# Fitting a helical minibinder to the endoribonuclease YbeY

How do you grip a protein surface where carboxylates lie side by side with hydrophobic groups? Covering a nonpolar side chain is usually favorable, but covering an aspartate or glutamate strips away water that something must replace. That is the problem posed by our site on the endoribonuclease YbeY from Actinomycetota.

Here is the target: MLCATGSSKRLSPRTASIRTGPRQSCDQLTAAAPNLIDIDLTGLELLGDAPTAQRLEHLLRLAFSSAGVNDGHVALDVVEEAAIAVLNLEHRNLDKPTDVLSFPMDGAGESIGPRELGDIVICPPLCESVERAVVHGALHLVGMDHETDNGEMLALEAEILRWEQK

And here is our starting minibinder, 80 residues long: DVAARILRAIEWSFKRFPKFLQRIAKALIEVKNDEEARRKILEYAKSKIRKFTFRFIMRVRLILSRSNVLRRQRRRKARQ

The two are predicted to dock like this:
Amino acid sequence: MLCATGSSKRLSPRTASIRTGPRQSCDQLTAAAPNLIDIDLTGLELLGDAPTAQRLEHLLRLAFSSAGVNDGHVALDVVEEAAIAVLNLEHRNLDKPTDVLSFPMDGAGESIGPRELGDIVICPPLCESVERAVVHGALHLVGMDHETDNGEMLALEAEILRWEQK
Amino acid sequence: DVAARILRAIEWSFKRFPKFLQRIAKALIEVKNDEEARRKILEYAKSKIRKFTFRFIMRVRLILSRSNVLRRQRRRKARQ
């Protein structure tokens, strides 16, 4: 039961996030690969001046593309503390406050019919950074889980945010 | 406002859910005699229908909740 079985067959090109380094090999992909992600943003009036809707859509598309996902529907919902607490209790019976909840559906794999990525719900007063929470939620929708992985999700999250600093 | 946002949520459901059902029907036809494959497709469909329903209801609840919060905030400011 050695590592040879796991490493040789299933090195998936679609999750080659290590190899999707910056730019040179991906210029045509980012320009020529139409992003078919359909994004609904709600509750933006609960944010201040930033992030803008345009910024949020950009971060979502970048996070999904970094995980090899360029199609599907996602909703980002900005809510107050009372609403996210109700969802947290109803969904998982978790009584801890949280800054972001993710409700994944199809993930990055194959789906029957149009891909449904799911919903990301954020509560800005509880977020240290709204942009981080959005990227964090998007990576969860594509199946990453920082509580069970070896640091890959948080490393990618940080790389995406550093990449977008300007 | 509230009505327009609810209509967007309804529009999303009406655009995507029928196409999902068509693709489930097509998948069931493709595996005709394979009872195990049919059962897996039906379990997948049942699970996704539950998630669609949950997403729709959740989004409507959140839209309605935000309207109430903003209305209360404007009333409190007006009383200052």

Every structure and outcome we discuss comes from a structure prediction model, and nobody has measured binding.

At the start, the binder's second helix lies across the target's strands and neighboring loops, with its first helix contributing alongside. Each round makes substitutions in the best design so far, which we call the baseline, and is judged against it.

## K48D+R55H

We begin with K48D+R55H, and predicted binding is far weaker. Both positions sit in helix 2. In the baseline, binder K48 forms a salt bridge with target D106, while binder R55 pairs with target E116 and D119. Aspartate reverses one charge, and histidine is shorter than arginine and mostly neutral. The model cannot place this variant reliably, so lost charge complementarity is our inference.

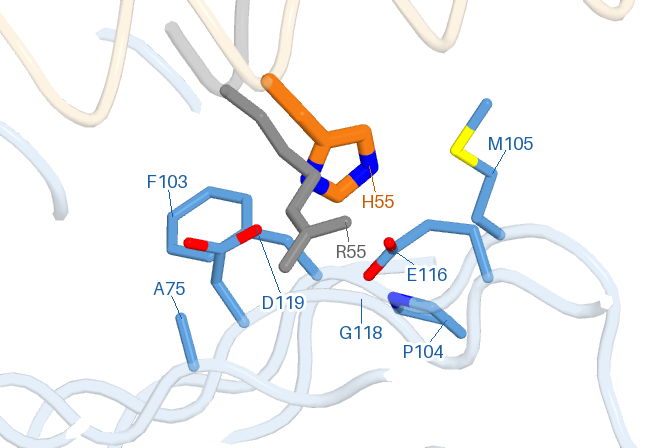
Binder R55H near target M105, E116 and D119, with the old side chain gray, the new one orange and target residues blue. These views use one predicted model apiece and draw its polar contacts as dashes; only those that persist from model to model count as bonds in the text.

## R5Q+L62F

R5Q+L62F is predicted to impair binding severely. Binder R5, in helix 1, pairs with target E45, and binder L62, in helix 2, rests against target D77 and V79. Glutamine removes a charge, and a phenyl ring may crowd the space that leucine fills. With no dependable arrangement for the variant, either could be responsible.

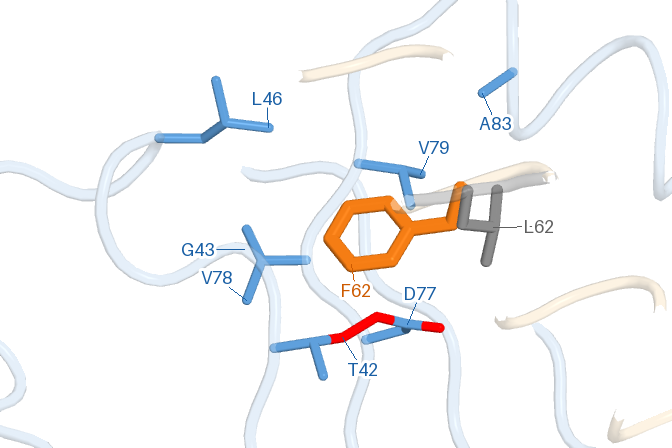
Binder L62F, laid onto the earlier design's pose, near target D77, V78 and V79.

## S65L+R66S

With S65L+R66S, the design is much more likely to bind, by the model. Near the end of helix 2, binder S65 only grazes target A83, whereas leucine packs against V86 on a target helix. Meanwhile, binder R66 gives up its contacts with target T42, G43, L46 and the V78 backbone, and the new serine just brushes target V79 and A83.

The gain may come from added hydrophobic burial, from shedding a bulky arginine, or both. We carry both substitutions forward as the new baseline.

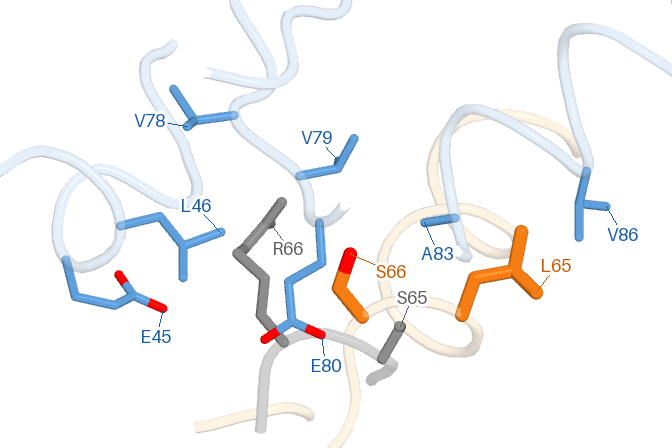
Binder S65L+R66S with target L46, V78, V79, A83 and V86.

## R23A+S66Q

Next comes R23A+S66Q, which is predicted to destabilize the complex. In helix 1, binder R23 lies against target G113, and alanine touches target I112 instead. Binder Q66 makes fuller contact with target V79 than serine does, but binder K48 loses its packing against target M105. These mixed changes offer no clear explanation, and the baseline stays.

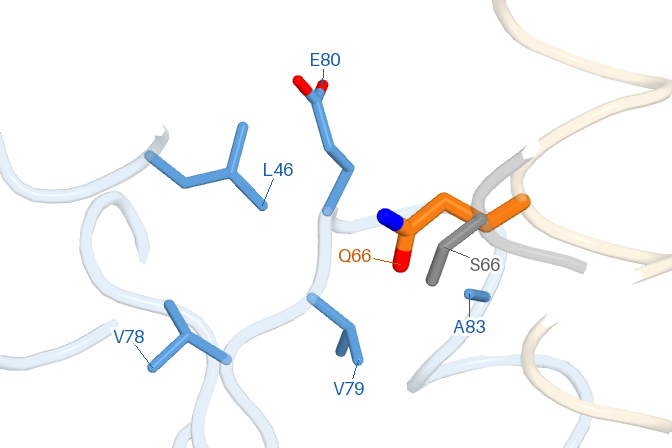
Binder S66Q beside target V79, E80 and A83.

## K15S+R59H

For K15S+R59H, predicted binding is much weaker. Binder K15, in helix 1, hardly reaches target D38, and serine finds no lasting partner. Binder R59, in helix 2, forms a salt bridge with target D40, while histidine instead hydrogen bonds to target D77 and D119. A mostly neutral ring may compensate these strand carboxylates poorly, although the serine could contribute too.

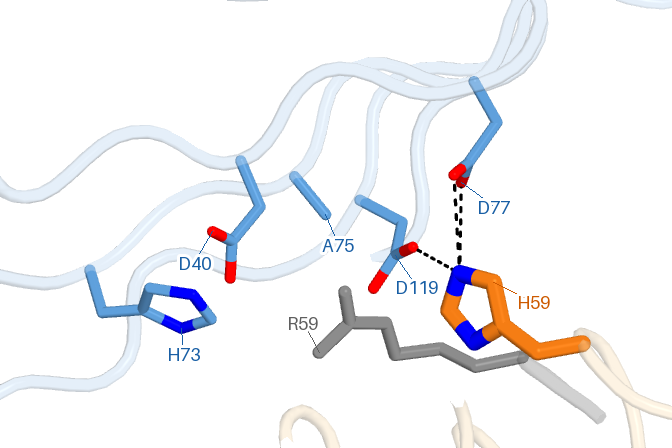
Binder R59H among target D40, D77 and D119.

## R16Y+R61Y

R16Y+R61Y leaves the design far less likely to bind, by the model. Binder R16, in helix 1, lies against target H73, pairs with target E116 and hydrogen bonds to the target's R115 backbone. Binder R61, in helix 2, pairs with target E90. No trustworthy complex emerges with the tyrosines, plausibly because a neutral phenol cannot replace either salt bridge.

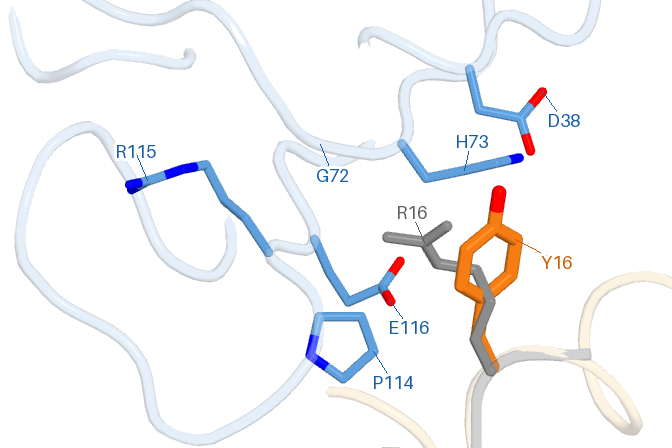
Binder R16Y, laid onto the earlier design's pose, near target H73, R115 and E116.

## R5N+R16G

Now take R5N+R16G, which is predicted to impair binding greatly. Asparagine at binder position 5 loses the salt bridge to target E45. Glycine at position 16 merely skims target P114 and E116, without arginine's charge or packing, and binder W12 also loses contact with target H73. Glycine's flexibility may add to the cost by loosening helix 1.

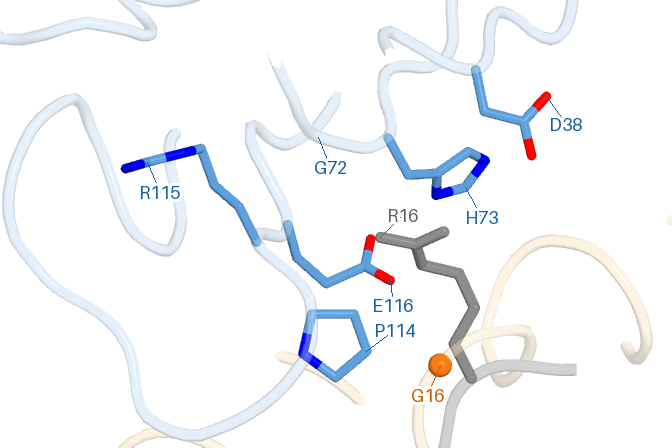
Binder R16G with target H73, P114 and E116.

## Y44S+L65V

Y44S+L65V is predicted to destabilize the complex sharply. Binder Y44, in helix 2, covers target loop residues S111 and I112 and hydrogen bonds to the latter's backbone. Far along the same helix, binder L65 meets target V86. Both replacements are smaller and may fall short of those partners, though the variant's placement is too uncertain to tell.

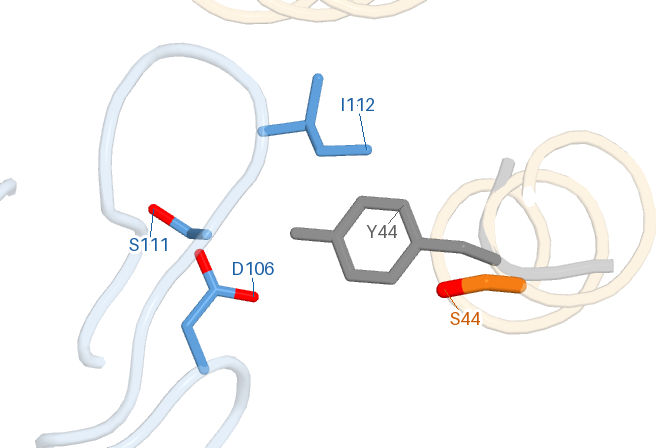
Binder Y44S, laid onto the earlier design's pose, near target D106, S111 and I112.

## R8N+R59F

With R8N+R59F, predicted binding is far weaker, and the model settles on no convincing arrangement. In the baseline, binder R8 in helix 1 only grazes target D40, whereas binder R59 forms a salt bridge with it and leans on target D119. We might suspect the phenylalanine, which offers those carboxylates neither a charge nor a hydrogen bond donor.

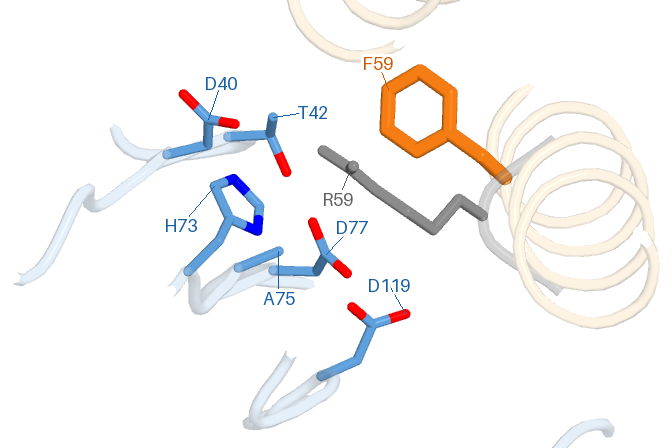
Binder R59F with target D40, A75, D77 and D119.

## R16K+L70R

R16K+L70R makes the design much less likely to bind, by the model. Binder L70, in helix 3, has no persistent target contact, and the variant cannot be positioned reliably. Lysine keeps the charge at binder position 16, so perhaps arginine's reach and flat guanidinium group matter against target H73, R115 and E116. An indirect effect of L70R is also possible.

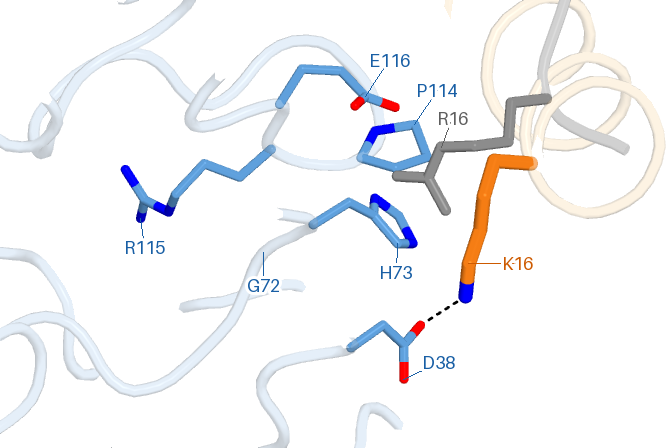
Binder R16K near target H73, R115 and E116.

## Y44R+F54L

We turn to Y44R+F54L, which is predicted to impair binding heavily. Both substitutions remove aromatic rings from helix 2: binder Y44 lies on target S111 and I112, and binder F54 against target H91 and F103. Arginine and leucine may fit those surfaces less well, but we have no dependable structure in which to check.

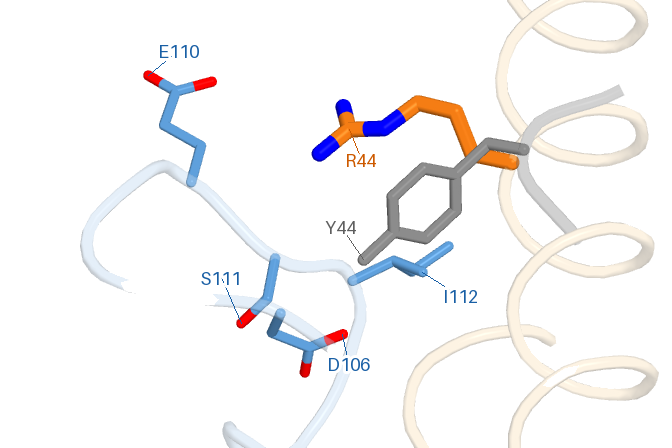
Binder Y44R beside target D106, E110, S111 and I112.

## R8P+R71M

R8P+R71M leaves predicted binding about the same. Proline at binder position 8 brushes target D40, as arginine does, and neither residue at position 71, in helix 3, holds a target contact. Proline usually disturbs a helix, so the tolerance may reflect how little these positions contribute to the interface. We keep the existing baseline.

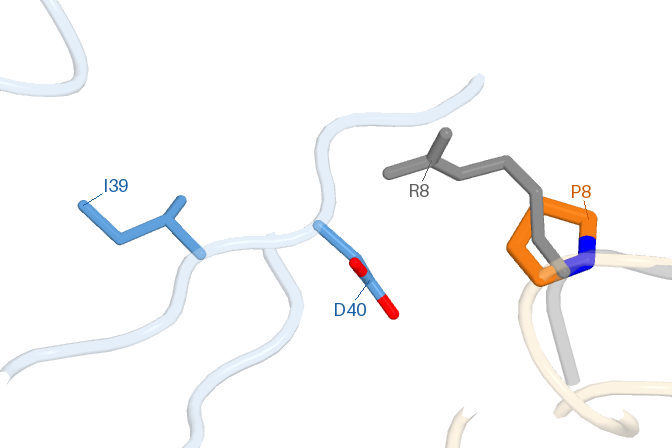
Binder R8P near target I39 and D40.

## M58I+R59Y

M58I+R59Y is predicted to destabilize the complex greatly. Binder M58, in helix 2, rests on target F103 and D119, next to the salt bridge between binder R59 and target D40. Isoleucine branches close to the backbone, and tyrosine removes a charge. The new contacts are unresolved, but the outcome echoes the rounds with histidine and phenylalanine at position 59.

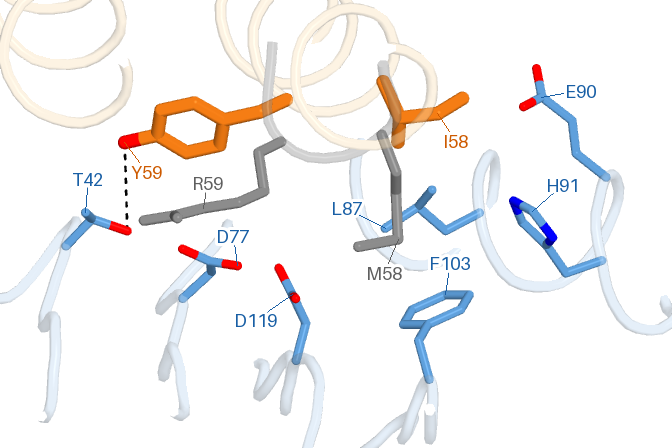
Binder M58I+R59Y with target D77, L87, F103 and D119.

## F54L+R55Q

For F54L+R55Q, predicted binding is much weaker. Binder R55 hydrogen bonds to target H73 and the G118 backbone while pairing with target E116 and D119. A shorter, neutral glutamine probably cannot sustain that network. But binder F54 also loses the ring that meets target H91 and F103, and with no reliable complex we cannot apportion the effect.

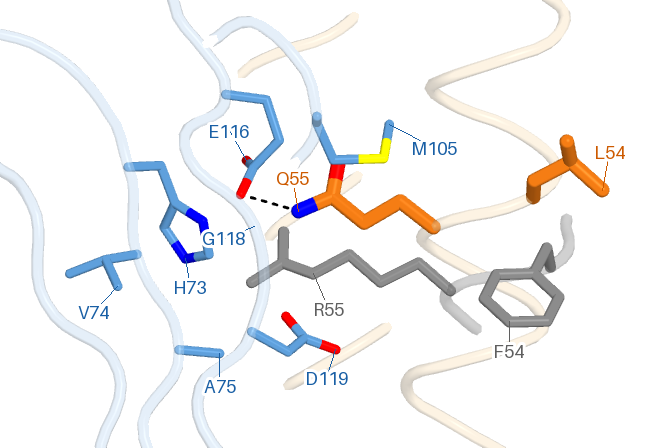
Binder F54L+R55Q with target H73, M105, E116, G118 and D119.

## K48Y+R61F

With K48Y+R61F, the design is far less likely to bind, by the model. Binder K48 and R61 pair with target D106 and E90 respectively, and both become uncharged aromatics. Where the variant would sit is unclear, but extra nonpolar surface seems a poor exchange for those salt bridges.

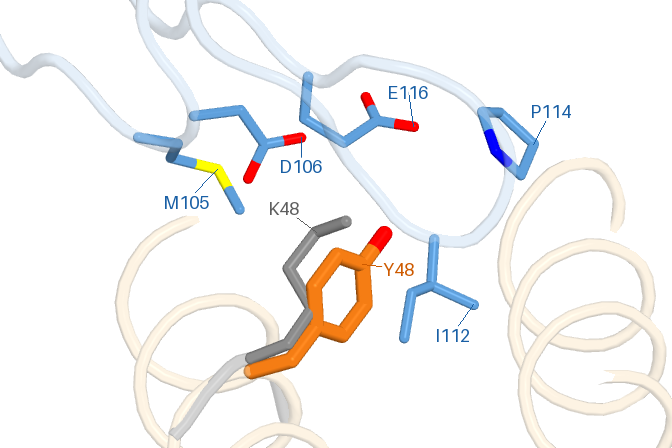
Binder K48Y, laid onto the earlier design's pose, near target M105, D106 and E116.

## K51L+R59K

K51L+R59K is predicted to impair binding severely, and no well-defined complex results. Binder K51, in helix 2, lies against target M105, and leucine removes its charge near an acidic loop. Lysine at binder position 59 stays positive but may not span target D40 and D119 as arginine does. A preference for arginine itself would fit all the replacements we have seen there, though none comes alone.

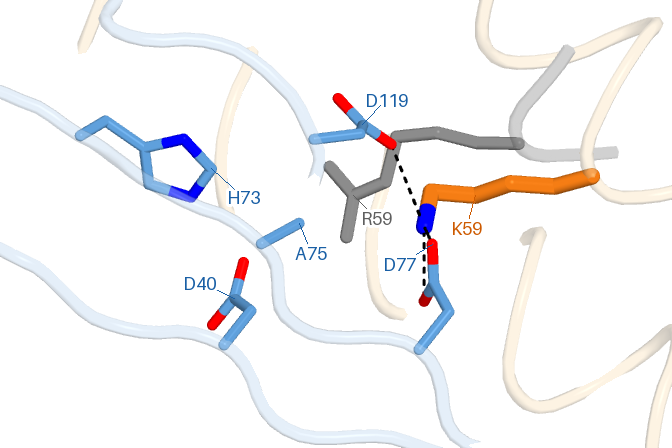
Binder R59K among target D40, D77 and D119.

## M58L+L62I

Next is M58L+L62I, which is predicted to improve binding. Leucine at binder position 58 keeps methionine's contacts with target F103 and D119. Isoleucine at position 62 stays against target D77 but trades target V79 and V121 for L87. Elsewhere, binder Y44 and K48 gain hydrogen bonds to target S111, while binder R16 loses its bond to the target's R115 backbone.

Both positions remain hydrophobic, so a better fit of shapes is a reasonable reading. The pair goes forward together into the baseline.

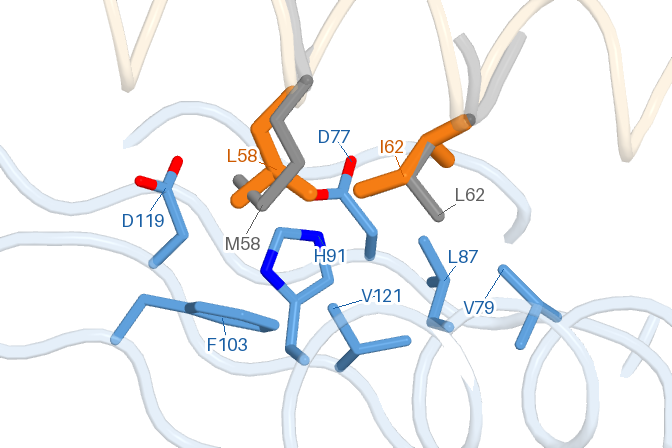
Binder M58L+L62I with target D77, V79, L87, F103 and D119.

## R23K+L58I

With R23K+L58I, predicted binding is weaker. Lysine at binder position 23 keeps the contact with target G113. Isoleucine at position 58 stays on target F103 but shifts from target D119 to H91, and binder K48 loses its hydrogen bond to target S111. Branching near the backbone may suit position 58 poorly, consistent with the M58I round, though R23K could also matter. Neither substitution is kept.

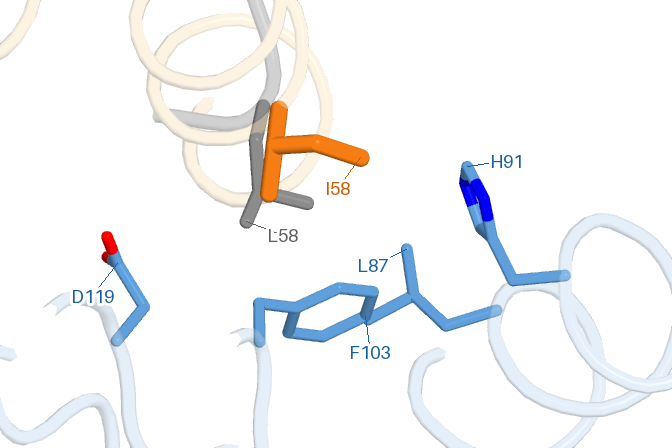
Binder L58I near target L87, H91, F103 and D119.

## The design with M58L+L62I+S65L+R66S

Our best design overall combines S65L+R66S with M58L+L62I. Its predicted binding is far stronger than the starting design's, and the model is confident about its interface.

Here is its sequence: DVAARILRAIEWSFKRFPKFLQRIAKALIEVKNDEEARRKILEYAKSKIRKFTFRFILRVRIILLSSNVLRRQRRRKARQ

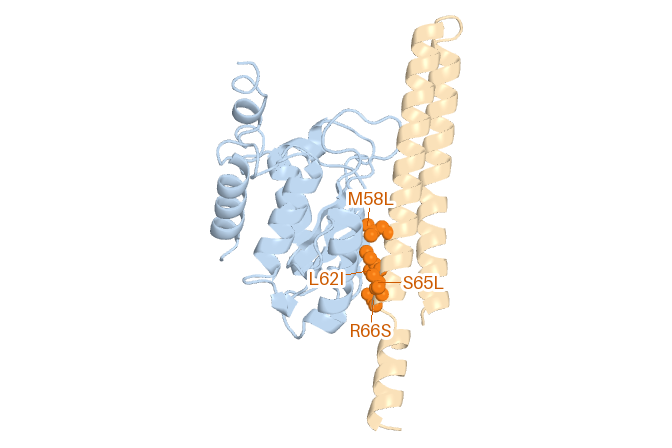
The whole final complex, with the target pale blue, the binder pale orange and the side chains that differ from the start as orange spheres.

So what does this target want from a binder? The predictions favor long, positive side chains facing its carboxylates. In the best design, binder R16 pairs with target E116, R55 with target E116 and D119, and R59 with target D77 and D119. Binder K48 and K51 meet target D106, and R61 meets target E90.

They also favor aromatic rings at binder Y44, against target S111 and I112, and at F54, against target H91, F103 and M105. Further along helix 2, they favor an aliphatic stripe: L58 on target F103, I62 on target L87, and L65 on target A83, V86 and L87, followed by a small serine at 66.

Because substitutions come in pairs, each single-position preference remains an inference. Still, the predictions argue against neutralizing or reversing the interface charges, exchanging arginine for lysine at binder positions 16 and 59, or removing the rings at 44 and 54. They also disfavor the designs with isoleucine at 58, phenylalanine at 62 or valine at 65. What they favor is keeping the charged network while adjusting the hydrophobic fit beside it.